# Sequential changes to a minibinder against a ZrgA family zinc uptake protein

The target was the ZrgA family zinc uptake protein from *Spongiibacter*, possibly a single domain of it.

Target sequence: MLKTSGLIGLLTLALATHADEPALPRAHVHGQATLTVAVEGKALEIHLDSAAMNLLGFEHRANSQAEKRRLTALRKELGDVQQRLQLQGGQCRLREQWTNIDERFEPGSDEHRDGAHRDIEARYRFHCERPSTLRGLRTDLLSKYPALNLLSVQWLVGGRQGALTLDNSRDNVSFR

Starting minibinder, the first incumbent: MTLAEVFYLTVKYTGNENAPGAKFLKDGTLKYKFKDGTESIYKIKDNKLYVKSPKGDEKFENLEDWEKALRKSLAQ

The two are predicted to dock like this:
């Protein structure tokens, strides 16, 4: 039975995933991360969203010297996009990358005071000369980060959509 | 602002891993078809987000406003 309670407007319809799924933001879950992949024309965009514990080992702003070093290391690891996210086909080249690390985890950052939940977010934008040749994506995220157990992938490529959850037995997504 | 970012934010707040009926249409719009049979159409024009559904039309000036609306709908 359709059970989007409360909101009657557009937002309820946009989030009317309900009954079968919560209408709340993704619950902060240790061990889980989400990866979204979307292609519009020749632009390919990938977003990673993970509980900070999975990648960083803590969920507060970095205070100790060890925590600051780990934060710096993580920034570099997420910047090594060819190891983290290997696109198969498409002739794609990275044009822009961004993470929320500087804004959320640097010493002195108070921007997110009220949440016990601190997520690491990363965004990668590619230009793909032949987007119709995209076949899939391979990732080392689950092997690189032992605290990450499940990676939920949702993709919109070539007019098709798909979703699957990767675990340590599987490191690739087919867009076919 | 891109429809890929709109897609990302929707996934972020729904957590729906069983692919809602989302697709990019040839005319440059994003169409969502929800399990209750309703549909929403998302279009970006002049760097603003336009959302059309059976319940009405809405415009968002930026992604922050869209994200705020997503948060508000989940609080209800």
């Amino acid at each position: 039975m359709l059970k989007t309670s409360g909101l009657i407007g557009l937002l309820t319809l946009a989030l009317a995933t309900h009954a079968d799924e919560p209408a709340l933001p993704r619950a902060h879950v240790h061990g889980q991360a989400t990866l979204t992949v979307a292609v519009e024309g020749k632009a390919l965009e990938i977003h990673l969203d993970s509980a900070a514990m999975n990648l960083l080992g803590f969920e507060h702003r970095a205070n100790s010297q060890a925590e600051k070093r780990r934060l710096t290391a993580l920034r570099k690891e997420l910047g090594d996009v060819q190891q983290r996210l290997q696109l198969q086909g498409g002739q794609c080249r990275l044009r822009e990358q961004w993470t929320n690390i500087d804004e959320r985890f640097e010493p002195g950052s108070d921007e997110h005071r009220d949440g016990a939940h601190r997520d690491i977010e990363a965004r990668y934008r590619f230009h793909c000369e032949r987007p119709s040749t995209l076949r899939g994506l391979r990732t080392d995220l689950l092997s690189k980060y032992p605290a990450l157990n499940l990676l939920s992938v949702q993709w919109l490529v070539g007019g098709r959509q798909g979703a699957l959850t990767l675990d340590n037995s599987r490191d690739n997504v087919s867009f076919r | 602002m891109t429809l890929a970012e709109v897609f990302y934010l929707t996934v972020k707040y729904t957590g729906n891993e069983n692919a809602p009926g989302a697709k990019f249409l040839k005319d440059g719009t994003l169409k969502y078809k929800f399990k209750d049979g309703t549909e929403s159409i998302y279009k970006i024009k002049d760097n603003k987000l336009y959302v059309k559904s059976p319940k009405g039309d809405e415009k968002f000036e930026n992604l922050e406003d869209w994200e705020k609306a997503l948060r508000k709908s989940l609080a209800q």

All structures were computed models, and binding was judged in silico from a model's scoring of the interface; nothing was measured.

1. The first candidate carried V11→Y + S53→M and scored level with the incumbent, which was kept. The binder's V11 had packed on target T36 and Q154; Y11 held both and added T34, while M53 gained packing on target G9. The larger side chains evidently fitted, but their extra contact brought no predicted gain.

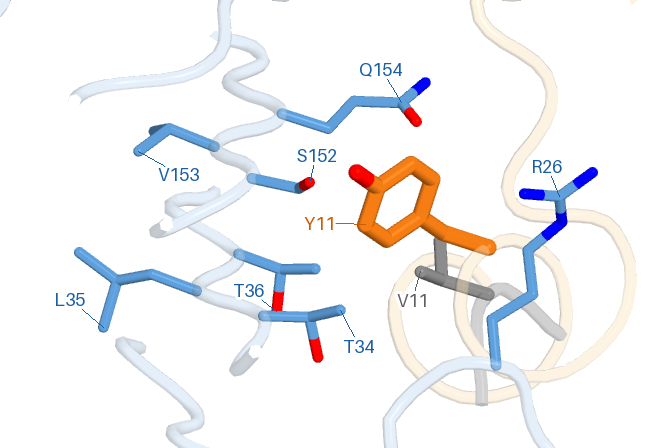
Close-up of V11→Y, with the old side chain in gray, the new one in orange and target residues including T34, T36 and Q154 in blue. These views use one predicted model apiece and draw its polar contacts as dashes; only those that persist from model to model count as bonds in the text.

2. Y8→R + V51→R came next, and this candidate was a poorer predicted binder than the incumbent. Y8 had packed on target H47 and hydrogen-bonded to D49. R8 still packed on H47, and formed a salt bridge with D49, but the pose shifted and the backbone hydrogen bond from binder P20 to target Q161 was lost. R51 only grazed target I8. Probably the new charge pairing did not repay the loss of the aromatic ring. The incumbent stayed.

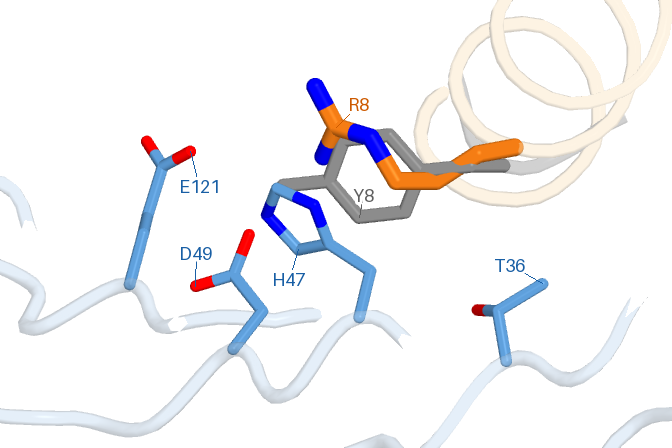
Close-up of Y8→R, with target residues T36, H47, D49 and E121.

3. With A19→Q + T29→S, the candidate scored above the incumbent and replaced it, carrying both changes forward. Q19 merely brushed target A163, and position 29 had no steady target contact before or after. The clearer difference lay elsewhere: in the shifted pose, binder K12 formed a salt bridge with target D49. That pairing of opposite charges may have helped, though neither change can be credited alone.

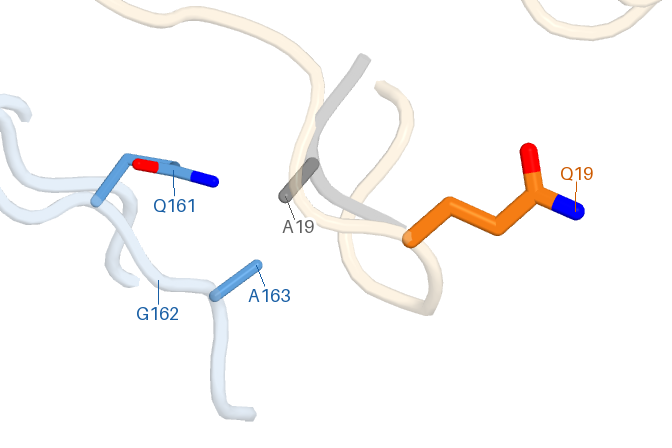
Close-up of A19→Q, with target residues Q161, G162 and A163.

4. E5→D + Y8→F gave a far poorer predicted binder, and the incumbent stood. E5 had formed a salt bridge with target R125 despite sitting near the like-charged E45. D5 kept the unfavorable neighbor and lost the salt bridge, perhaps because its side chain is shorter. F8 kept the packing on H47 and spread onto T36, V37, A38 and E45, so lost contact at position 8 does not explain the fall.

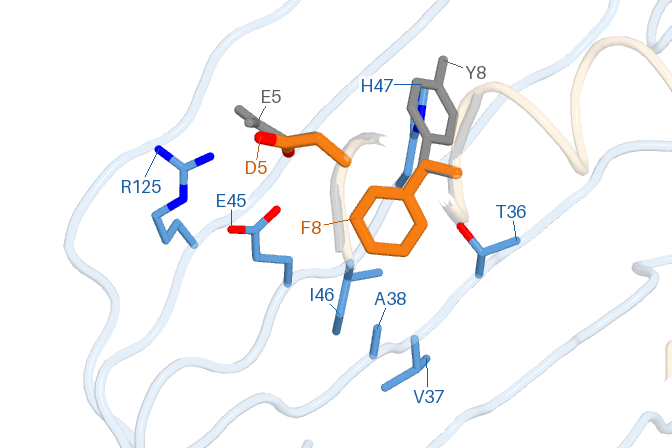
Close-up of E5→D and Y8→F, with target residues including A38, E45, H47 and R125.

5. The candidate with A4→N + Y32→F also scored far below the incumbent and was dropped. A4 had made a backbone hydrogen bond to target E40 and packed on E45. The N4 side chain instead hydrogen-bonded to the backbone of target A38 and A43, but binder K12 lost its salt bridge with D49 and A22 its packing on L156. The bulkier, polar side chain may have cost more than its new bonds returned. Position 32 made no steady target contact either way.

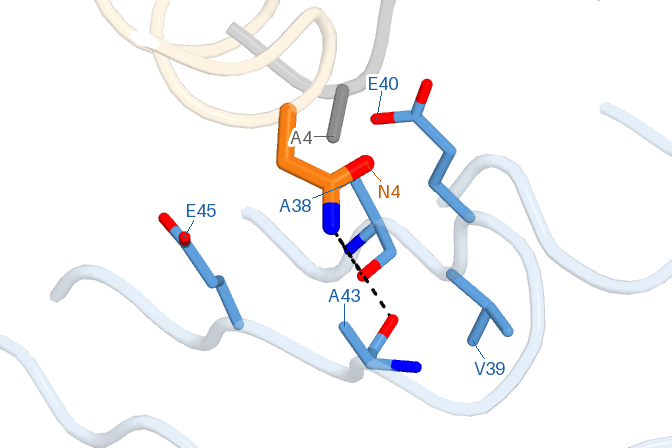
Close-up of A4→N, with target residues including A38, E40, A43 and E45.

6. T2→F + Y8→Q + N16→E formed a poorer predicted binder than the incumbent, which remained in place. F2 packed on target E40 and R125, where T2 had only grazed E40 and E45. Q8 kept contact with H47 and added a hydrogen bond to it, and E16 gained a backbone hydrogen bond to Q154. Since local contacts grew at all three positions, they do not explain the drop; losing the aromatic ring at position 8 is one possible cause.

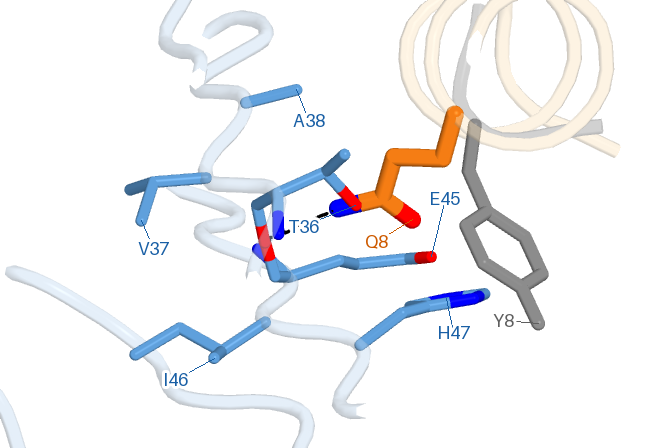
Close-up of Y8→Q, with target residues including T36, A38, E45 and H47.

7. A4→G + E17→K + Q19→A scored above the incumbent, and all three changes were carried forward, returning position 19 to its starting residue. G4 gave up the backbone hydrogen bond to target E40 and the packing on E45. K17 and A19 only brushed the target, at Q154 and Q161 respectively. Elsewhere, binder F7 gained packing on W155 and G15 a backbone hydrogen bond to Q154, while A22 and F24 both lost L156. These mixed contacts do not show which change helped.

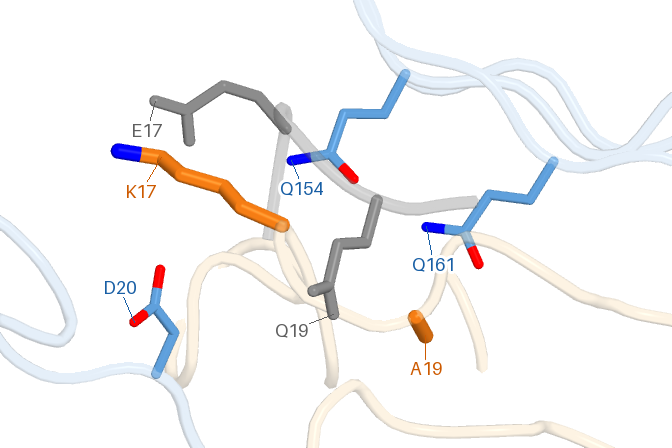
Close-up of E17→K and Q19→A, with target residues D20, Q154 and Q161.

8. For V11→F + Y13→I + T14→Y, the score was level with the incumbent's, and nothing was carried forward. F11 kept V11's packing on target T36 and Q154 and extended it to T34 and S152. Position 13 had no steady target contact before or after, and Y14 only grazed target A14. A new backbone hydrogen bond from binder P20 to Q161 was set against the loss of G15's to Q154, so gains and losses may have balanced.

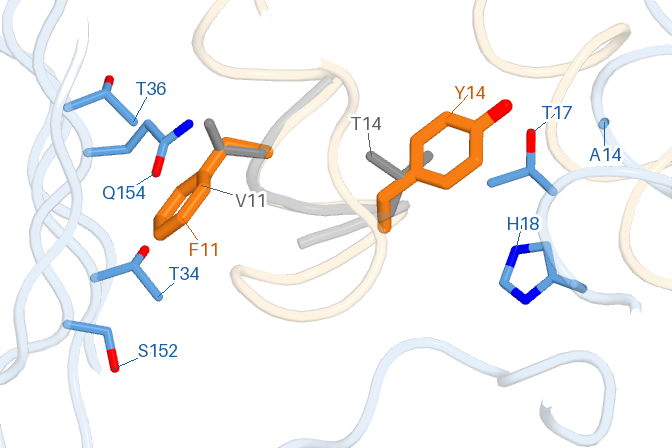
Close-up of V11→F and T14→Y, with target residues including A14, T34, T36, S152 and Q154.

9. F7→L + F34→S produced a far poorer predicted binder, leaving the incumbent unchanged. F7 had packed on target T36, Q154, W155 and L156, and F34 on H18. The candidate could not be placed reliably on the target, so its new contacts cannot be read. Both changes removed an aromatic ring, a plausible loss that this pair cannot divide between them.

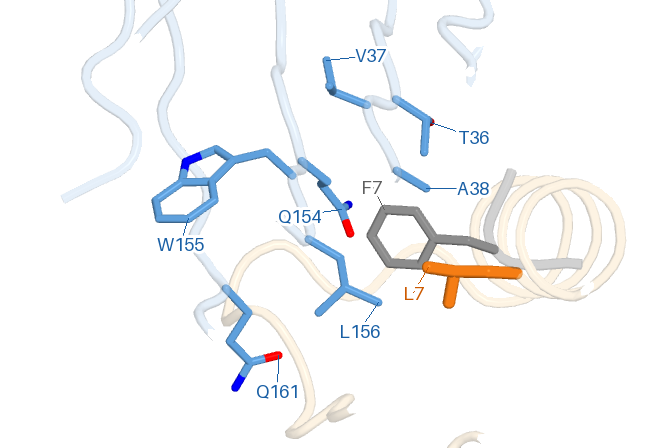
Close-up of F7→L, with target residues including T36, Q154, W155 and L156.

10. F7→L returned in a different pair, F7→L + E39→R, and again the candidate scored far below the incumbent, which was retained. Binder E39 had made no steady target contact, and once more the candidate had no dependable placement. With F7→L common to both failures, the loss of F7's aromatic packing is the likelier cause, though it was never tested alone.

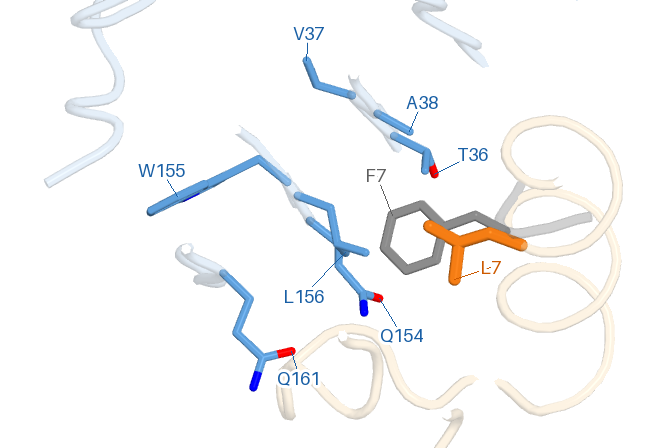
Close-up of F7→L, with target residues including T36, Q154, W155 and L156.

11. Y8→R + V11→K + S73→D was a far poorer predicted binder, and the incumbent held. Y8 had packed on target H47 and D49 and hydrogen-bonded to D49; V11 had packed on T36 and Q154, and S73 on L15. No trustworthy pose emerged for the candidate. Placing a charge at position 11, where nonpolar or aromatic side chains had packed, may have contributed, but the three changes cannot be separated.

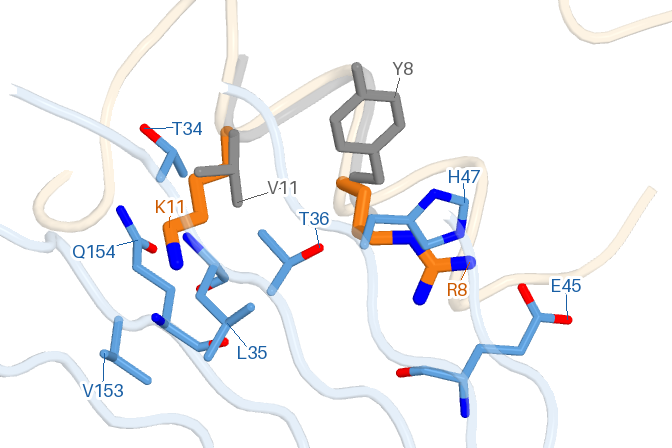
Close-up of Y8→R and V11→K, with target residues including T36, H47 and Q154.

12. T10→L + N18→K made a better predicted binder than the incumbent, so both changes were adopted. Position 10 had no steady target contact with either residue, and K18 just grazed target Q154 and A163. In the shifted pose, binder K12 packed on D49 and F24 on A38 and E40, while G15 lost its backbone hydrogen bond to Q154. The contacts do not settle why the score rose.

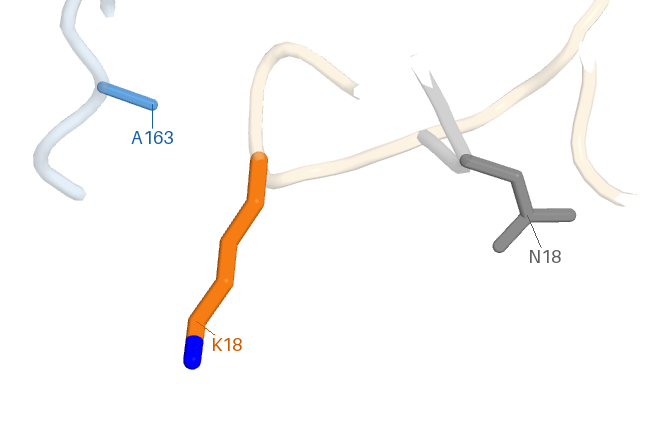
Close-up of N18→K, with target residue A163.

13. The candidate bearing A22→E + K59→Q scored below the incumbent and was set aside. A22 had made a backbone hydrogen bond to target Q161. E22 lost it and packed on L156, where a charged side chain is probably a poor match for a nonpolar one. Position 59 had no steady target contact in either form.

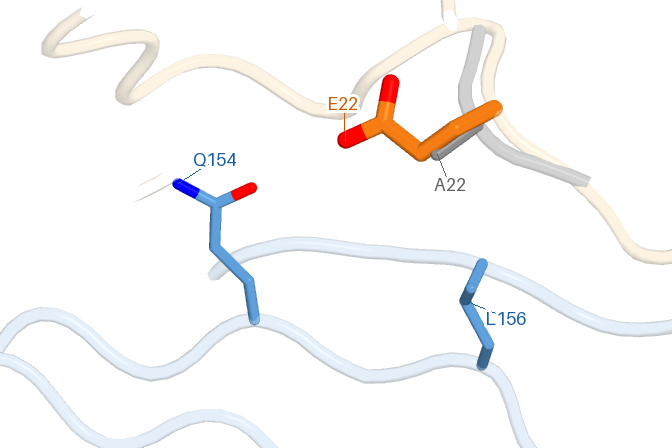
Close-up of A22→E, with target residues Q154 and L156.

14. Y8→F + Y13→R left the score level with the incumbent's, and neither change was kept. F8 lost the hydrogen bond to target D49 but preserved the packing on H47 and D49, which suggests that the ring matters more than the hydroxyl. Y13 had only brushed target P25, and R13 made no steady contact.

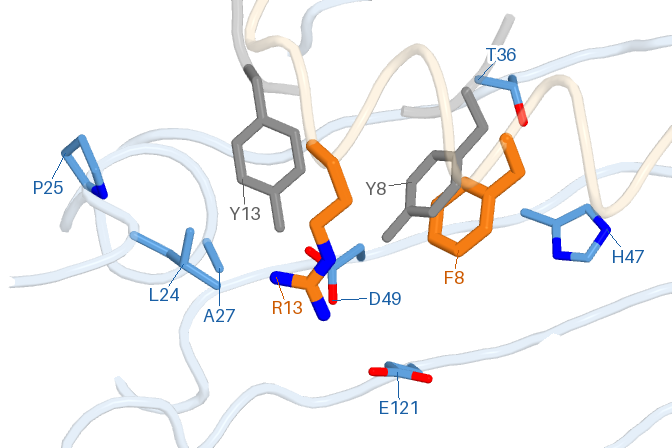
Close-up of Y8→F and Y13→R, with target residues including P25, H47, D49 and E121.

15. L3→Y + R71→Y likewise scored level, and the incumbent stayed. Y3 packed on target E40, which L3 had only grazed. Y71 kept R71's packing on L24 but, being uncharged, lost its salt bridge with E21. The gain and the loss may have offset each other.

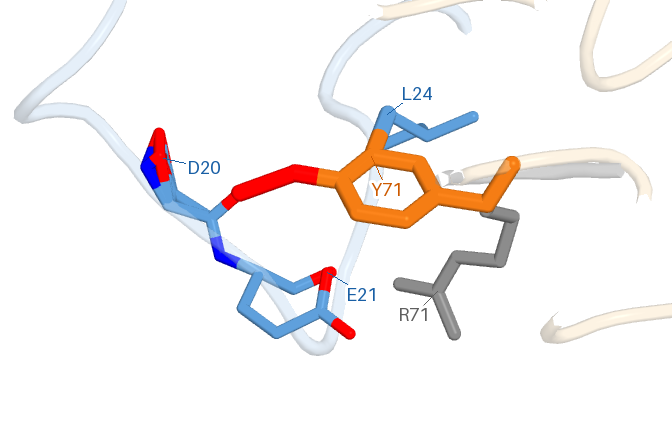
Close-up of R71→Y, with target residues D20, E21 and L24.

16. T2→V + E58→Q + A75→V gave a poorer predicted binder, and the incumbent was retained. T2 had hydrogen-bonded to target E45; V2, whose side chain cannot do so, merely grazed it. Binder E5 also lost its backbone hydrogen bond to E45. Position 58 had no steady target contact, and A75's slight touch on P22 and A23 disappeared. The lost polar contact at position 2 is a reasonable, unisolated explanation.

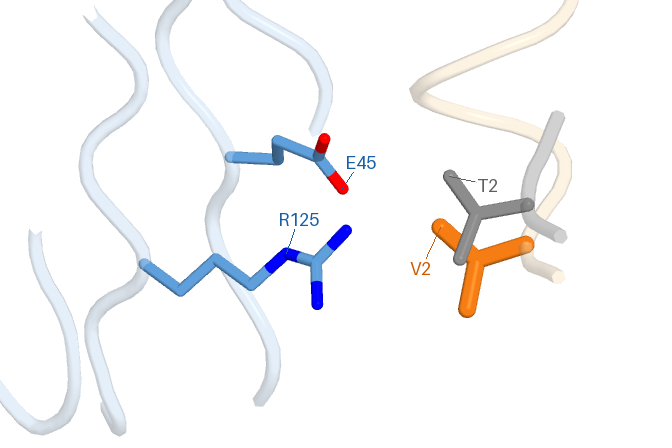
Close-up of T2→V, with target residues E45 and R125.

17. K18→N + E67→K scored above the incumbent and took its place, with position 18 back to its starting residue. N18 gave up K18's slight contact with target Q154 and A163, and position 67 touched nothing steadily before or after. Binder L3 and G4 gained backbone hydrogen bonds to E40, and Y8 a hydrogen bond to E121, though K12 lost its salt bridge with E121. The added backbone bonds may have helped, but the contacts do not apportion credit.

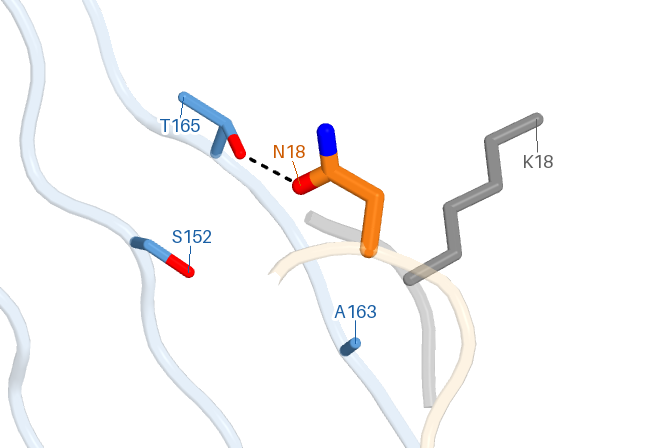
Close-up of K18→N, with target residues S152, A163 and T165.

18. V6→S + N16→I + P20→A proved a far poorer predicted binder, so the incumbent stood. I16 kept N16's backbone hydrogen bond to target Q154 and added packing on P22. A20, however, lost P20's packing on G162 and A163, and the backbone hydrogen bonds from binder L3 and G4 to E40 and from E5 to E45 also vanished. Reduced nonpolar contact at position 20 may be part of the cause. Position 6 had no steady target contact.

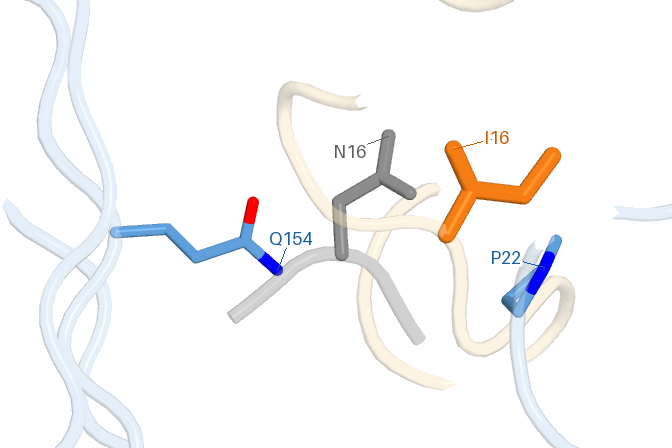
Close-up of N16→I, with target residues P22 and Q154.

The best design overall was the candidate from trial 17, which scored far above the starting design. It differed from the start by A4→G, T10→L, E17→K, T29→S and E67→K.

Final minibinder: MTLGEVFYLLVKYTGNKNAPGAKFLKDGSLKYKFKDGTESIYKIKDNKLYVKSPKGDEKFENLEDWKKALRKSLAQ

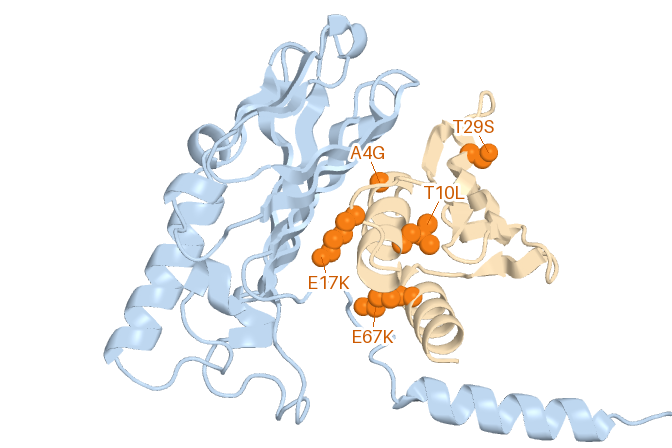
The whole final complex, with the target in pale blue, the binder in pale orange and the side chains that differ from the start as orange spheres.

The predictions favor an aromatic core on this target. Binder F7, packing on T36, Q154 and L156, should stay phenylalanine: both leucine candidates scored far lower, albeit with partner changes. Position 8 favors an aromatic ring against H47 and D49; phenylalanine was tolerated in one pair, whereas arginine and glutamine appeared only in poorer candidates. Position 11 accepted valine, tyrosine or phenylalanine over T36 and Q154, while lysine appeared only in a far poorer triple.

Around that core, charge and size matter. E5 is best kept long and acidic to reach R123 and R125, and K12 positive to face D49 and D119, though K12 was never varied. Position 2 seems to want a small side chain able to hydrogen-bond to E45, and position 4 a very small one. A small, uncharged residue at position 22 and proline at position 20 also appear favorable. The changes to avoid are those that strip aromatic bulk from position 7 or put charge where the binder packs on nonpolar surface. Most of these lessons rest on combined changes, and improvements also came with changes that barely met the target, so contacts alone do not account for the predicted gains.